# Fitting an antibody to GroES

How can one antibody surface suit both charged loops and greasy strands? This site on the co-chaperonin GroES from *Borreliella afzelii* sets glutamates and lysines beside small and branched hydrophobic side chains. Covering nonpolar surface is generally favorable, but taking water away from a charge has a cost.

The target sequence is: MKNIKPLADRVLIKIKEAESKTISGLYIPENAKEKTNIGTVIAIGSNKEEITVKVGDTVLYEKYAGAAVKIENKEHLILKAKEIVAIIEE

The starting antibody Fv is: VH: EVQLVQSGAEVKKPGASVKVSCKASGYTFIIFQMHWVRQAPGQGLEWIGGIWPILSKGFYRRKFQGRVTMTADTSTSTVYMELSSLRSEDTAVYYCARLVETSGNSTDYWGQGTLVTVSS VL: DVQVTQSPSSLSASVGDRVTITCRSSQSLLDKLGKNILSWYLHKPGKAPQLLIYEASNRASGVPDRFSGSGSGTDFTLTISSLQPEDFATYYCQQDVGRPITFGQGTKVEIK

Structure prediction before any mutation:
Amino acid sequence: MKNIKPLADRVLIKIKEAESKTISGLYIPENAKEKTNIGTVIAIGSNKEEITVKVGDTVLYEKYAGAAVKIENKEHLILKAKEIVAIIEE
Amino acid sequence: EVQLVQSGAEVKKPGASVKVSCKASGYTFIIFQMHWVRQAPGQGLEWIGGIWPILSKGFYRRKFQGRVTMTADTSTSTVYMELSSLRSEDTAVYYCARLVETSGNSTDYWGQGTLVTVSS
Amino acid sequence: DVQVTQSPSSLSASVGDRVTITCRSSQSLLDKLGKNILSWYLHKPGKAPQLLIYEASNRASGVPDRFSGSGSGTDFTLTISSLQPEDFATYYCQQDVGRPITFGQGTKVEIK
Repeated sequence: MKNIKPLADRVLIKIKEAESKTISGLYIPENAKEKTNIGTVIAIGSNKEEITVKVGDTVLYEKYAGAAVKIENKEHLILKAKEIVAIIEE
Repeated sequence: EVQLVQSGAEVKKPGASVKVSCKASGYTFIIFQMHWVRQAPGQGLEWIGGIWPILSKGFYRRKFQGRVTMTADTSTSTVYMELSSLRSEDTAVYYCARLVETSGNSTDYWGQGTLVTVSS
Repeated sequence: DVQVTQSPSSLSASVGDRVTITCRSSQSLLDKLGKNILSWYLHKPGKAPQLLIYEASNRASGVPDRFSGSGSGTDFTLTISSLQPEDFATYYCQQDVGRPITFGQGTKVEIK
């Protein structure tokens, strides 16, 4: 897998596809196949003071935030930490 | 199925406040924004603002900043919009809506509308 | 703020007519994933707005194929290929690439 390292206060997010599994205890209706602004943090930049998320976190992010990147045929976003709305926990 | 059910019509005097509720069901309430849109008689659709229910954090059109407050109750899956210092031009039908805000979603959901009448 | 402007403001048409409504944005409506974040709505008095088109060109669930959307960036078009009696309504374009969310002024389609 190619390593994309976001700079400064940026975070690399793998966009959540509509799947059959739940997200941290939240039910996603399978028959609706709804897309959400939810993804998994893959990498974080060096600015630890601005970045409050960590690799592996499931996050909710702002609409139309960030720059699109496709990695291994999967949609990703590079966005600023401030564009993350919340961490979704188990 | 997704449903948004709003509170009933309100009649208010100028200067009063109104609080309209919107109860959501059939989807994961806290991870989608809820928006409020109104239509005054003879006018087009006007976005008022919205809320992230997971944070109970509202974001408002500048025109309404200072007069509108949106809150969410995650235990009842209900959003509230409170508009204060009412004027006659605030007479409108108020809708809550879960709008298409994520790329690839093919539908949105609207409440039935709540008529708020502001008259002397 | 992102402004969207519709043309015309109103029109008169007959059943069976082809109707074209345009929406122009002050800024590009392309998001970071290359999608045009523009929706078209149909609205009748006493009813909630009905989504017709999302992402500029995709028909929403249950919307007849006589409705189509086209355009990209700043210029968008809604086309009704053969107007039906239930299509007499006011139509709105709506952008959500930038906040505040804005609607066009509306296009009232009336029976001739």

Residues are numbered sequentially along each chain. All structures and binding effects here are computed, not measured, and could be mistaken.

## Mutant 1

What is the verdict on heavy I31L/F32L: tighter, looser or the same binding? Looser, by prediction, so the starting antibody remains the working design.

In CDR-H1, heavy Ile31 rests against target Ile38, and heavy Phe32 against target Glu34 and Thr36. The mutant cannot be placed reliably. Leucines keep the hydrophobic character, so shape may matter, but neither mutation can be singled out here.

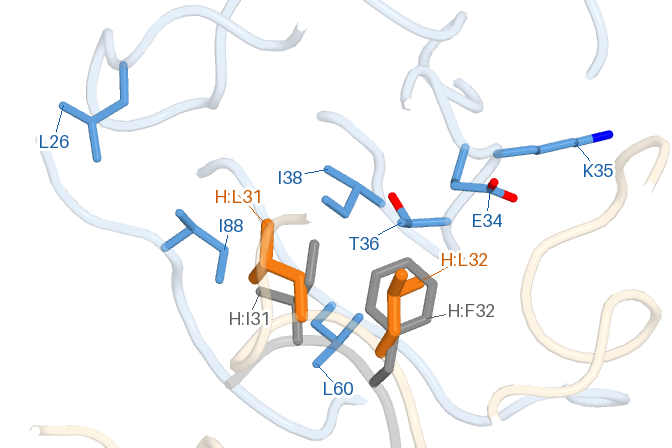
Heavy I31L/F32L near target Glu34, Thr36 and Ile38, with old side chains gray, new ones orange and target residues blue. Dashes in these pictures mark polar contacts in a single prediction; only those that persist from model to model count as bonds in the text.

## Mutant 2

True or false: heavy L55V would boost affinity? True, predicted affinity goes up, and this becomes the working design.

In CDR-H2, heavy Leu55 lies against target Val85, whereas the shorter valine only grazes target Val85 and Ala86. Elsewhere, light Arg99 gains a salt bridge to target Glu62, while heavy Thr102 leaves target Thr36. The benefit may be indirect, with less bulk allowing that charge pair to form.

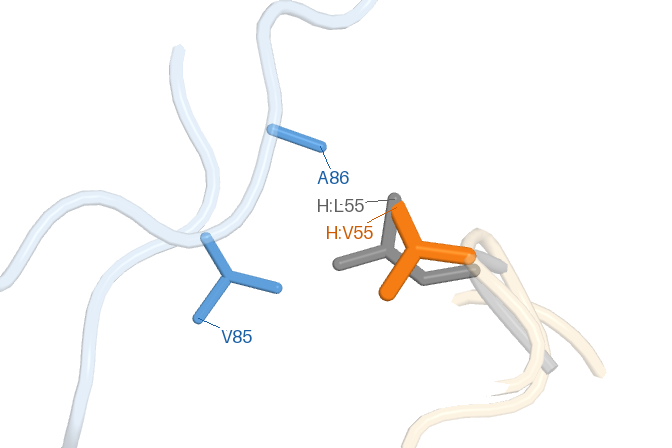
Heavy L55V beside target Val85 and Ala86.

## Mutant 3

Is heavy R98Y worth synthesizing for tighter binding? Probably not; modelled binding looks about unchanged, and the arginine stays.

Heavy Arg98 in CDR-H3 forms a salt bridge with target Glu34, while tyrosine finds no lasting partner. The antibody shifts, losing contacts at heavy Ile31 and Asn105, but light Lys32 gains hydrogen bonds to the backbone of target Lys63 and Ala65. Gains and losses may roughly cancel.

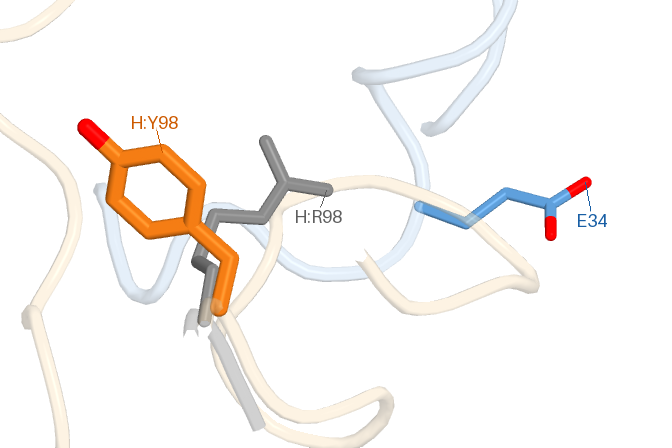
Heavy R98Y beside target Glu34.

## Mutant 4

Would heavy R98D/E101D cost the antibody some binding? Yes, a loss is predicted, and the pair is set aside.

In CDR-H3, heavy Arg98 pairs with target Glu34, and heavy Glu101 brushes target Lys63 and Tyr64. An aspartate facing target Glu34 could be repelled, but with two mutations and no dependable structure, the cause is uncertain.

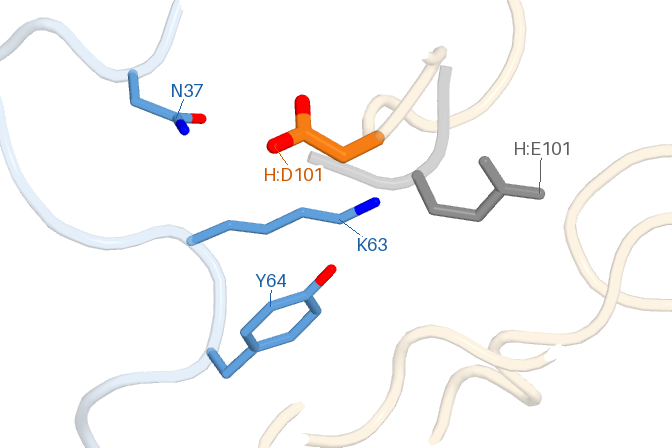
Heavy E101D near target Lys63 and Tyr64, with the mutant laid onto the earlier design's pose.

## Mutant 5

If the budget covers only improved binders, does light K32M/G98Q qualify? It qualifies; computed binding goes up, and both mutations are carried forward.

Light Lys32 in CDR-L1 only skims target Tyr64 and Gly66. Methionine settles against target Lys63, Gly66 and Leu77, a patch that plausibly prefers a flexible, uncharged chain. In CDR-L3, light Gln98 just reaches target Tyr64, where glycine had no regular contact. Their separate contributions are unknown.

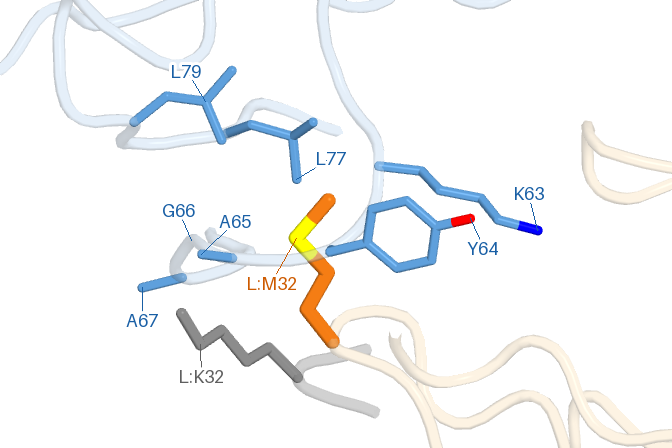
Light K32M among target Lys63, Gly66 and Leu77.

## Mutant 6

Does heavy V55F/light R99K improve complementarity? No, predicted binding worsens greatly, and the working design stands.

Heavy Val55 sits lightly by target Val85 and Ala86. Light Arg99 in CDR-L3 bridges to target Glu62 and leans on target Tyr64. Phenylalanine might crowd the strand, or lysine might fail to replace arginine, but the mutant yields no trustworthy pose to distinguish these explanations.

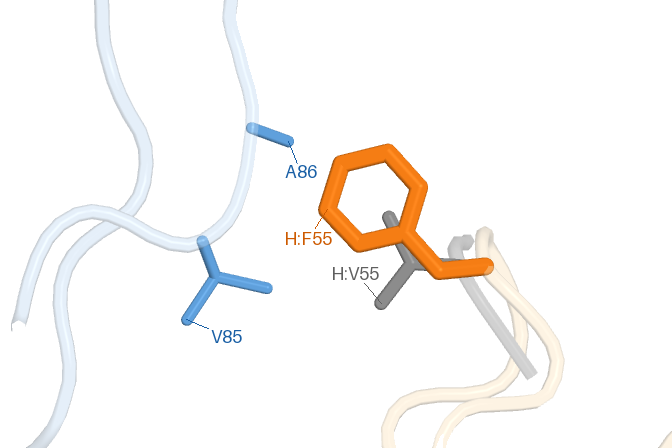
Heavy V55F beside target Val85 and Ala86.

## Mutant 7

Is binding tighter, looser or the same with light D96V? Much looser in the prediction, so the aspartate stays.

Light Asp96 in CDR-L3 makes a salt bridge with target Lys63 and a hydrogen bond with target Tyr64. Valine still touches the tyrosine but can make neither polar bond. New contacts elsewhere, including light Ile37 against that tyrosine, apparently cannot compensate.

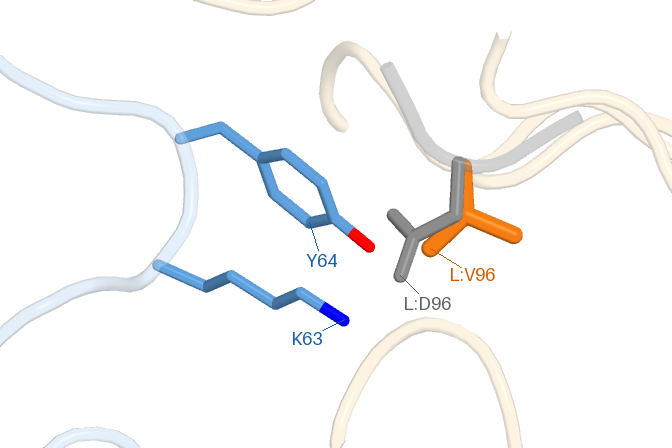
Light D96V beside target Lys63 and Tyr64.

## Mutant 8

True or false: light L33F would raise affinity? True, modelled affinity rises, and the mutation joins the working design.

Light Leu33 in CDR-L1 makes glancing contact with target Ile15, Ala68, Glu75 and Leu77. Phenylalanine sits firmly on target Ile15 and Ala68. Its larger ring probably fills space over these nonpolar strand residues that leucine leaves open.

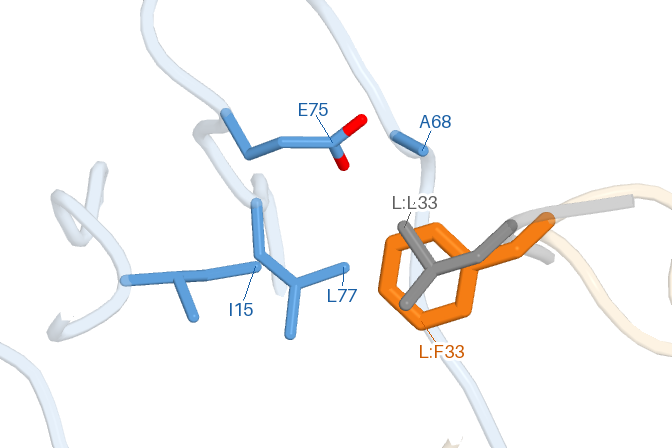
Light L33F among target Ile15, Ala68, Glu75 and Leu77.

## Mutant 9

Is light R99K worth making if the goal is tighter binding? No, it is expected to bind far worse and is dropped.

Light Arg99 engages target Glu62 and Tyr64, but lysine holds neither. Light Asp96 also loses its grip on that tyrosine. Positive charge alone seems insufficient: arginine's reach and flat, hydrogen-bonding tip may organize this region. This mutation could also account for the result of mutant 6.

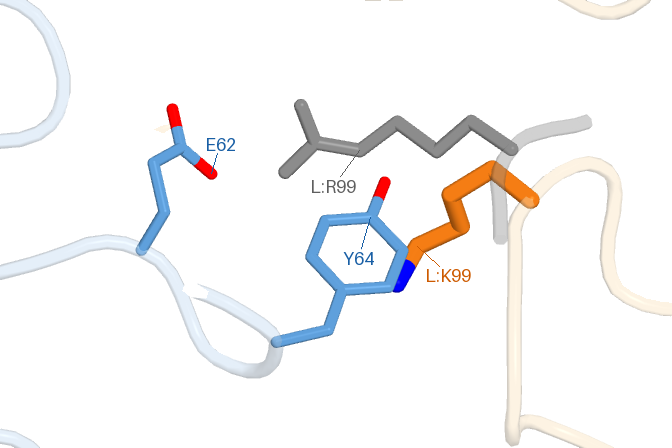
Light R99K beside target Glu62 and Tyr64.

## Mutant 10

True or false: heavy W52R would cost some binding? True, the predicted loss is large, and tryptophan is kept.

Heavy Trp52 in CDR-H2 covers target Leu60, Glu62 and Val85 and hydrogen-bonds to the glutamate. Arginine keeps the valine contact and bridges to the glutamate, but leaves the leucine. Meanwhile light Arg99 loses its own bridge, so the mutant seems to give up ring packing merely to swap charge partners.

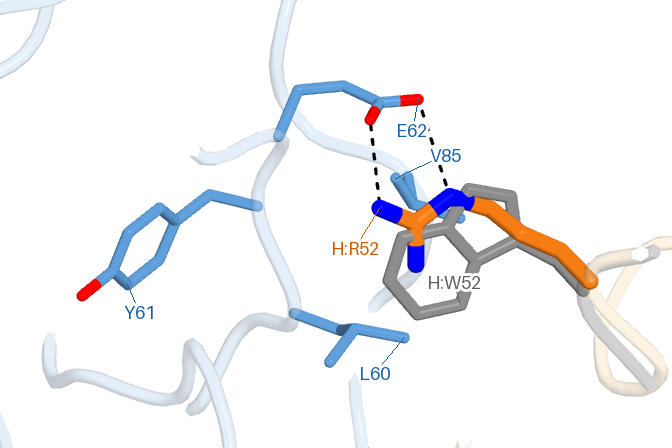
Heavy W52R among target Leu60, Glu62 and Val85.

## Mutant 11

Does heavy F32L earn a place in a budget reserved for stronger binders? It doesn't; computed binding goes down, and it is left out.

Heavy Phe32 presses on target Thr36, which leucine scarcely reaches. The broad ring probably covers this loop better, which may also explain part of the decline in mutant 1.

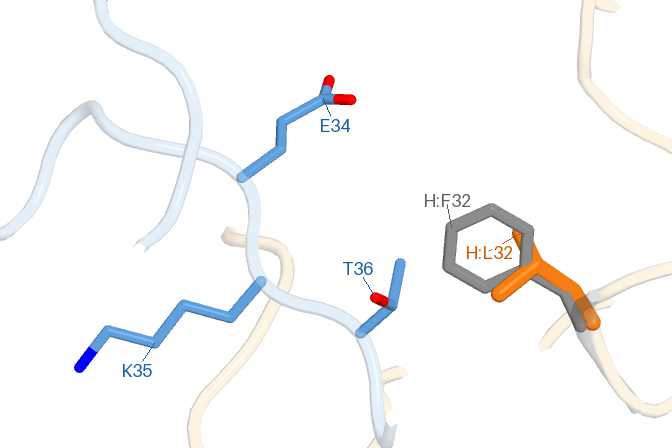
Heavy F32L near target Glu34, Lys35 and Thr36.

## Mutant 12

Does heavy E101W/S103Q make the surfaces fit better? No, modelled binding worsens, and neither mutation is kept.

In CDR-H3, heavy Trp101 preserves the glutamate's backbone hydrogen bond to target Lys63 and adds packing against target Asn37 and Lys63. Heavy Ser103 grazes target Lys35, and glutamine adds only a faint touch on target Asn37. These contacts do not explain the decline.

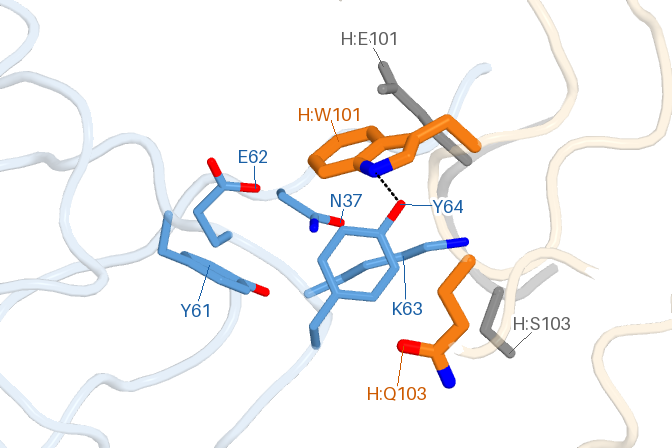
Heavy E101W/S103Q near target Asn37 and Lys63.

## Mutant 13

Tighter, looser or the same with heavy F32L/S103Y? Far looser, by prediction, so the working design is unchanged.

Heavy Leu32 maintains contact with target Thr36 this time, while heavy Tyr103 loses serine's slight touch on target Lys35. Heavy Asn105 releases that lysine, and light Asp96 loses its salt bridge to target Lys63. Since heavy F32L alone costs less, the bulky tyrosine probably adds to the damage.

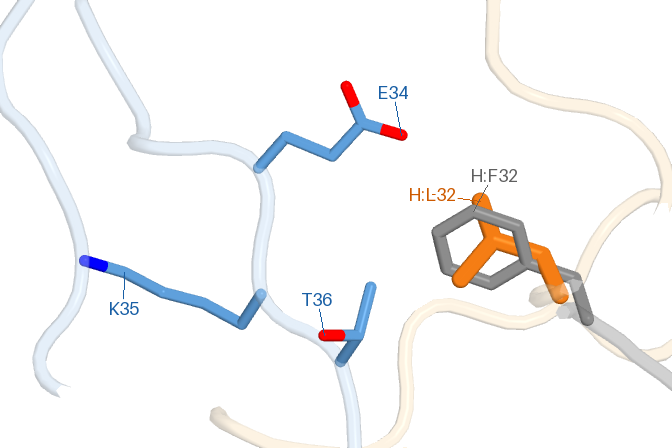
Heavy F32L beside target Glu34, Lys35 and Thr36.

## Mutant 14

True or false: heavy I30T would boost affinity? False; predicted affinity stays about level, and isoleucine remains.

Heavy Ile30 in CDR-H1 only brushes target Leu60, and threonine does likewise. So marginal a contact probably makes polarity matter little.

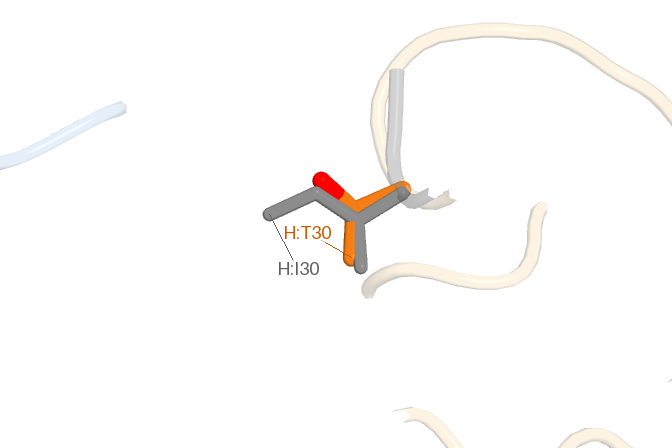
Heavy I30T, with no target residue close enough to be drawn.

## Mutant 15

Is light M32D worth synthesizing for a tighter hold? No, it is predicted to bind much worse, and methionine stays.

Light Met32 nestles against target Lys63, Ala65, Gly66 and Leu77. Aspartate merely skims target Tyr64 and Gly66 through Ala68, forming no salt bridge with the nearby lysine. A short, charged group probably sheds water here with little packing in return.

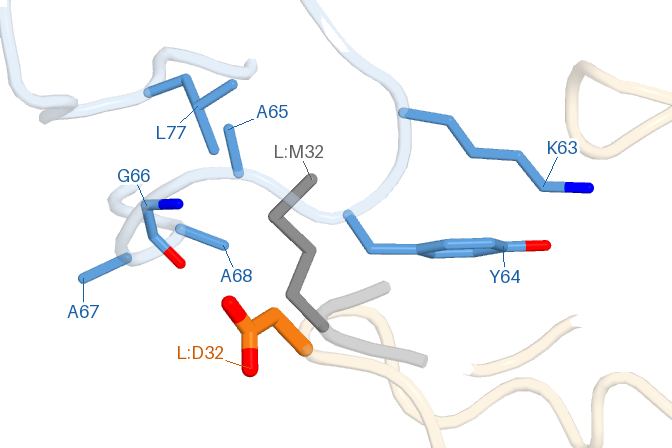
Light M32D near target Lys63, Gly66 and Leu77.

## Mutant 16

Would heavy I54R/light D96N sacrifice binding? Yes, a great deal in the model, and the pair is discarded.

Heavy Ile54 in CDR-H2 rests on target Ala86, and light Asp96 bonds to target Lys63 and Tyr64. No reliable complex emerges for the mutant. Adding charge at a nonpolar contact and removing it from a salt bridge could each do harm.

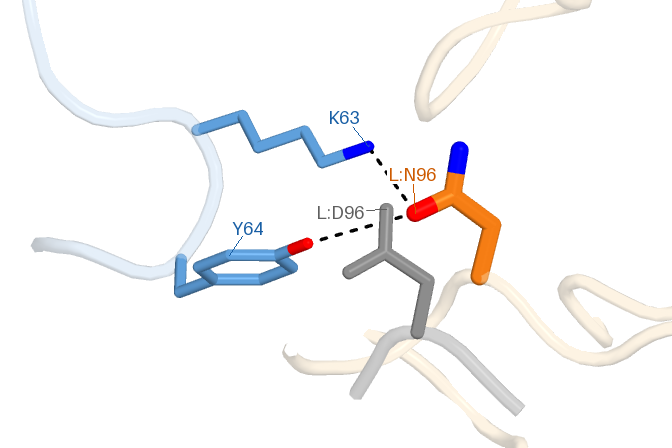
Light D96N beside target Lys63 and Tyr64.

## Mutant 17

With funds only for better binders, does heavy I30Q qualify? It doesn't; expected binding is essentially flat, so it is not adopted.

Glutamine gives up heavy Ile30's faint contact with target Leu60, while light Phe33 gains one with target Leu77. As with threonine, the result suggests a tolerant position at the rim.

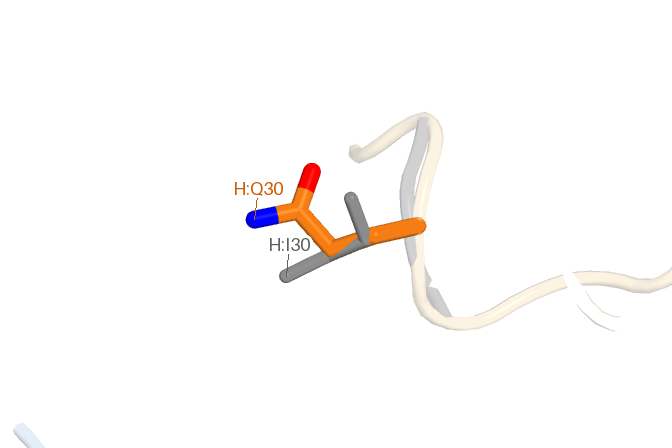
Heavy I30Q, with no target residue near enough to show.

## Mutant 18

Does heavy E101D/N105F improve complementarity? No, predicted binding weakens, and the working design stands.

Heavy Asp101 retains the backbone hydrogen bond to target Lys63. Also in CDR-H3, heavy Asn105 touches target Glu34 and Lys35 and hydrogen-bonds to the lysine's backbone, whereas phenylalanine keeps only the glutamate contact. Losing that bond is a plausible cause, though neither mutation is tested alone.

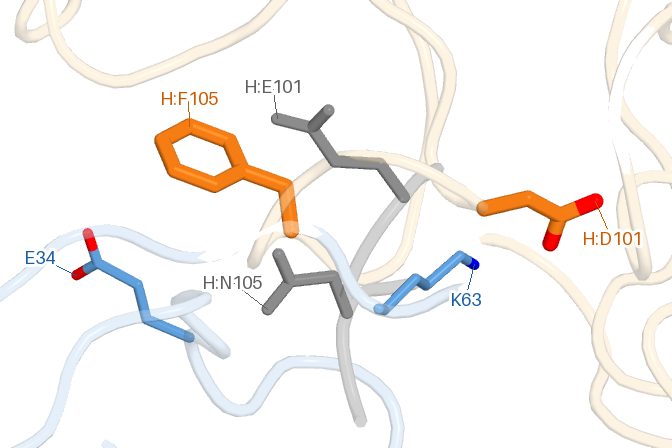
Heavy E101D/N105F near target Glu34 and Lys63, with the old binder laid onto the new pose.

## Which design comes out best?

Mutant 8 does, carrying heavy L55V and light K32M/L33F/G98Q. It is predicted to bind far better than the starting antibody, with moderate confidence in the modelled interface.

Its sequence is: VH: EVQLVQSGAEVKKPGASVKVSCKASGYTFIIFQMHWVRQAPGQGLEWIGGIWPIVSKGFYRRKFQGRVTMTADTSTSTVYMELSSLRSEDTAVYYCARLVETSGNSTDYWGQGTLVTVSS VL: DVQVTQSPSSLSASVGDRVTITCRSSQSLLDMFGKNILSWYLHKPGKAPQLLIYEASNRASGVPDRFSGSGSGTDFTLTISSLQPEDFATYYCQQDVQRPITFGQGTKVEIK

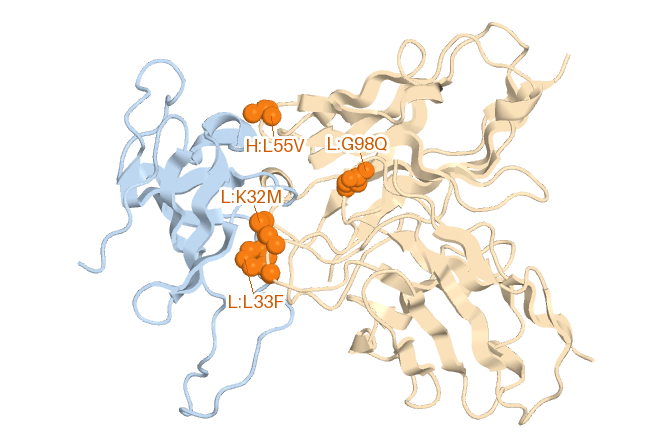
The whole final complex, with the target pale blue, the binder pale orange and side chains that differ from the start as orange spheres.

## What does this target want from a binder?

The predictions favor precise polar partners for the target loop from Glu62 to Tyr64: light Arg99 for the glutamate and light Asp96 for target Lys63, both also touching the tyrosine. Heavy Trp52 combines a hydrogen bond to this loop with cover for target Leu60 and Val85.

Nearby, they favor fitted hydrophobic side chains: light Met32 by target Gly66 and Leu77, light Phe33 over target Ile15 and Ala68, and compact heavy Val55. Heavy Ile31 and Ile54 meet target Ile38 and Ala86, though neither is tested alone.

Along the target loop from Glu34 to Asn37, the favored design places the ring of heavy Phe32 and the small polar heavy Thr102 and Asn105. Heavy Arg98 can give way to tyrosine, and heavy Ile30 to neutral polar residues, with little predicted change.

The predictions argue against putting charge on packing positions, treating lysine as equivalent to arginine, and giving up a salt bridge at target Glu62 or Lys63. More tentatively, since those mutations come in pairs, they disfavor large aromatics at heavy positions 101, 103 and 105.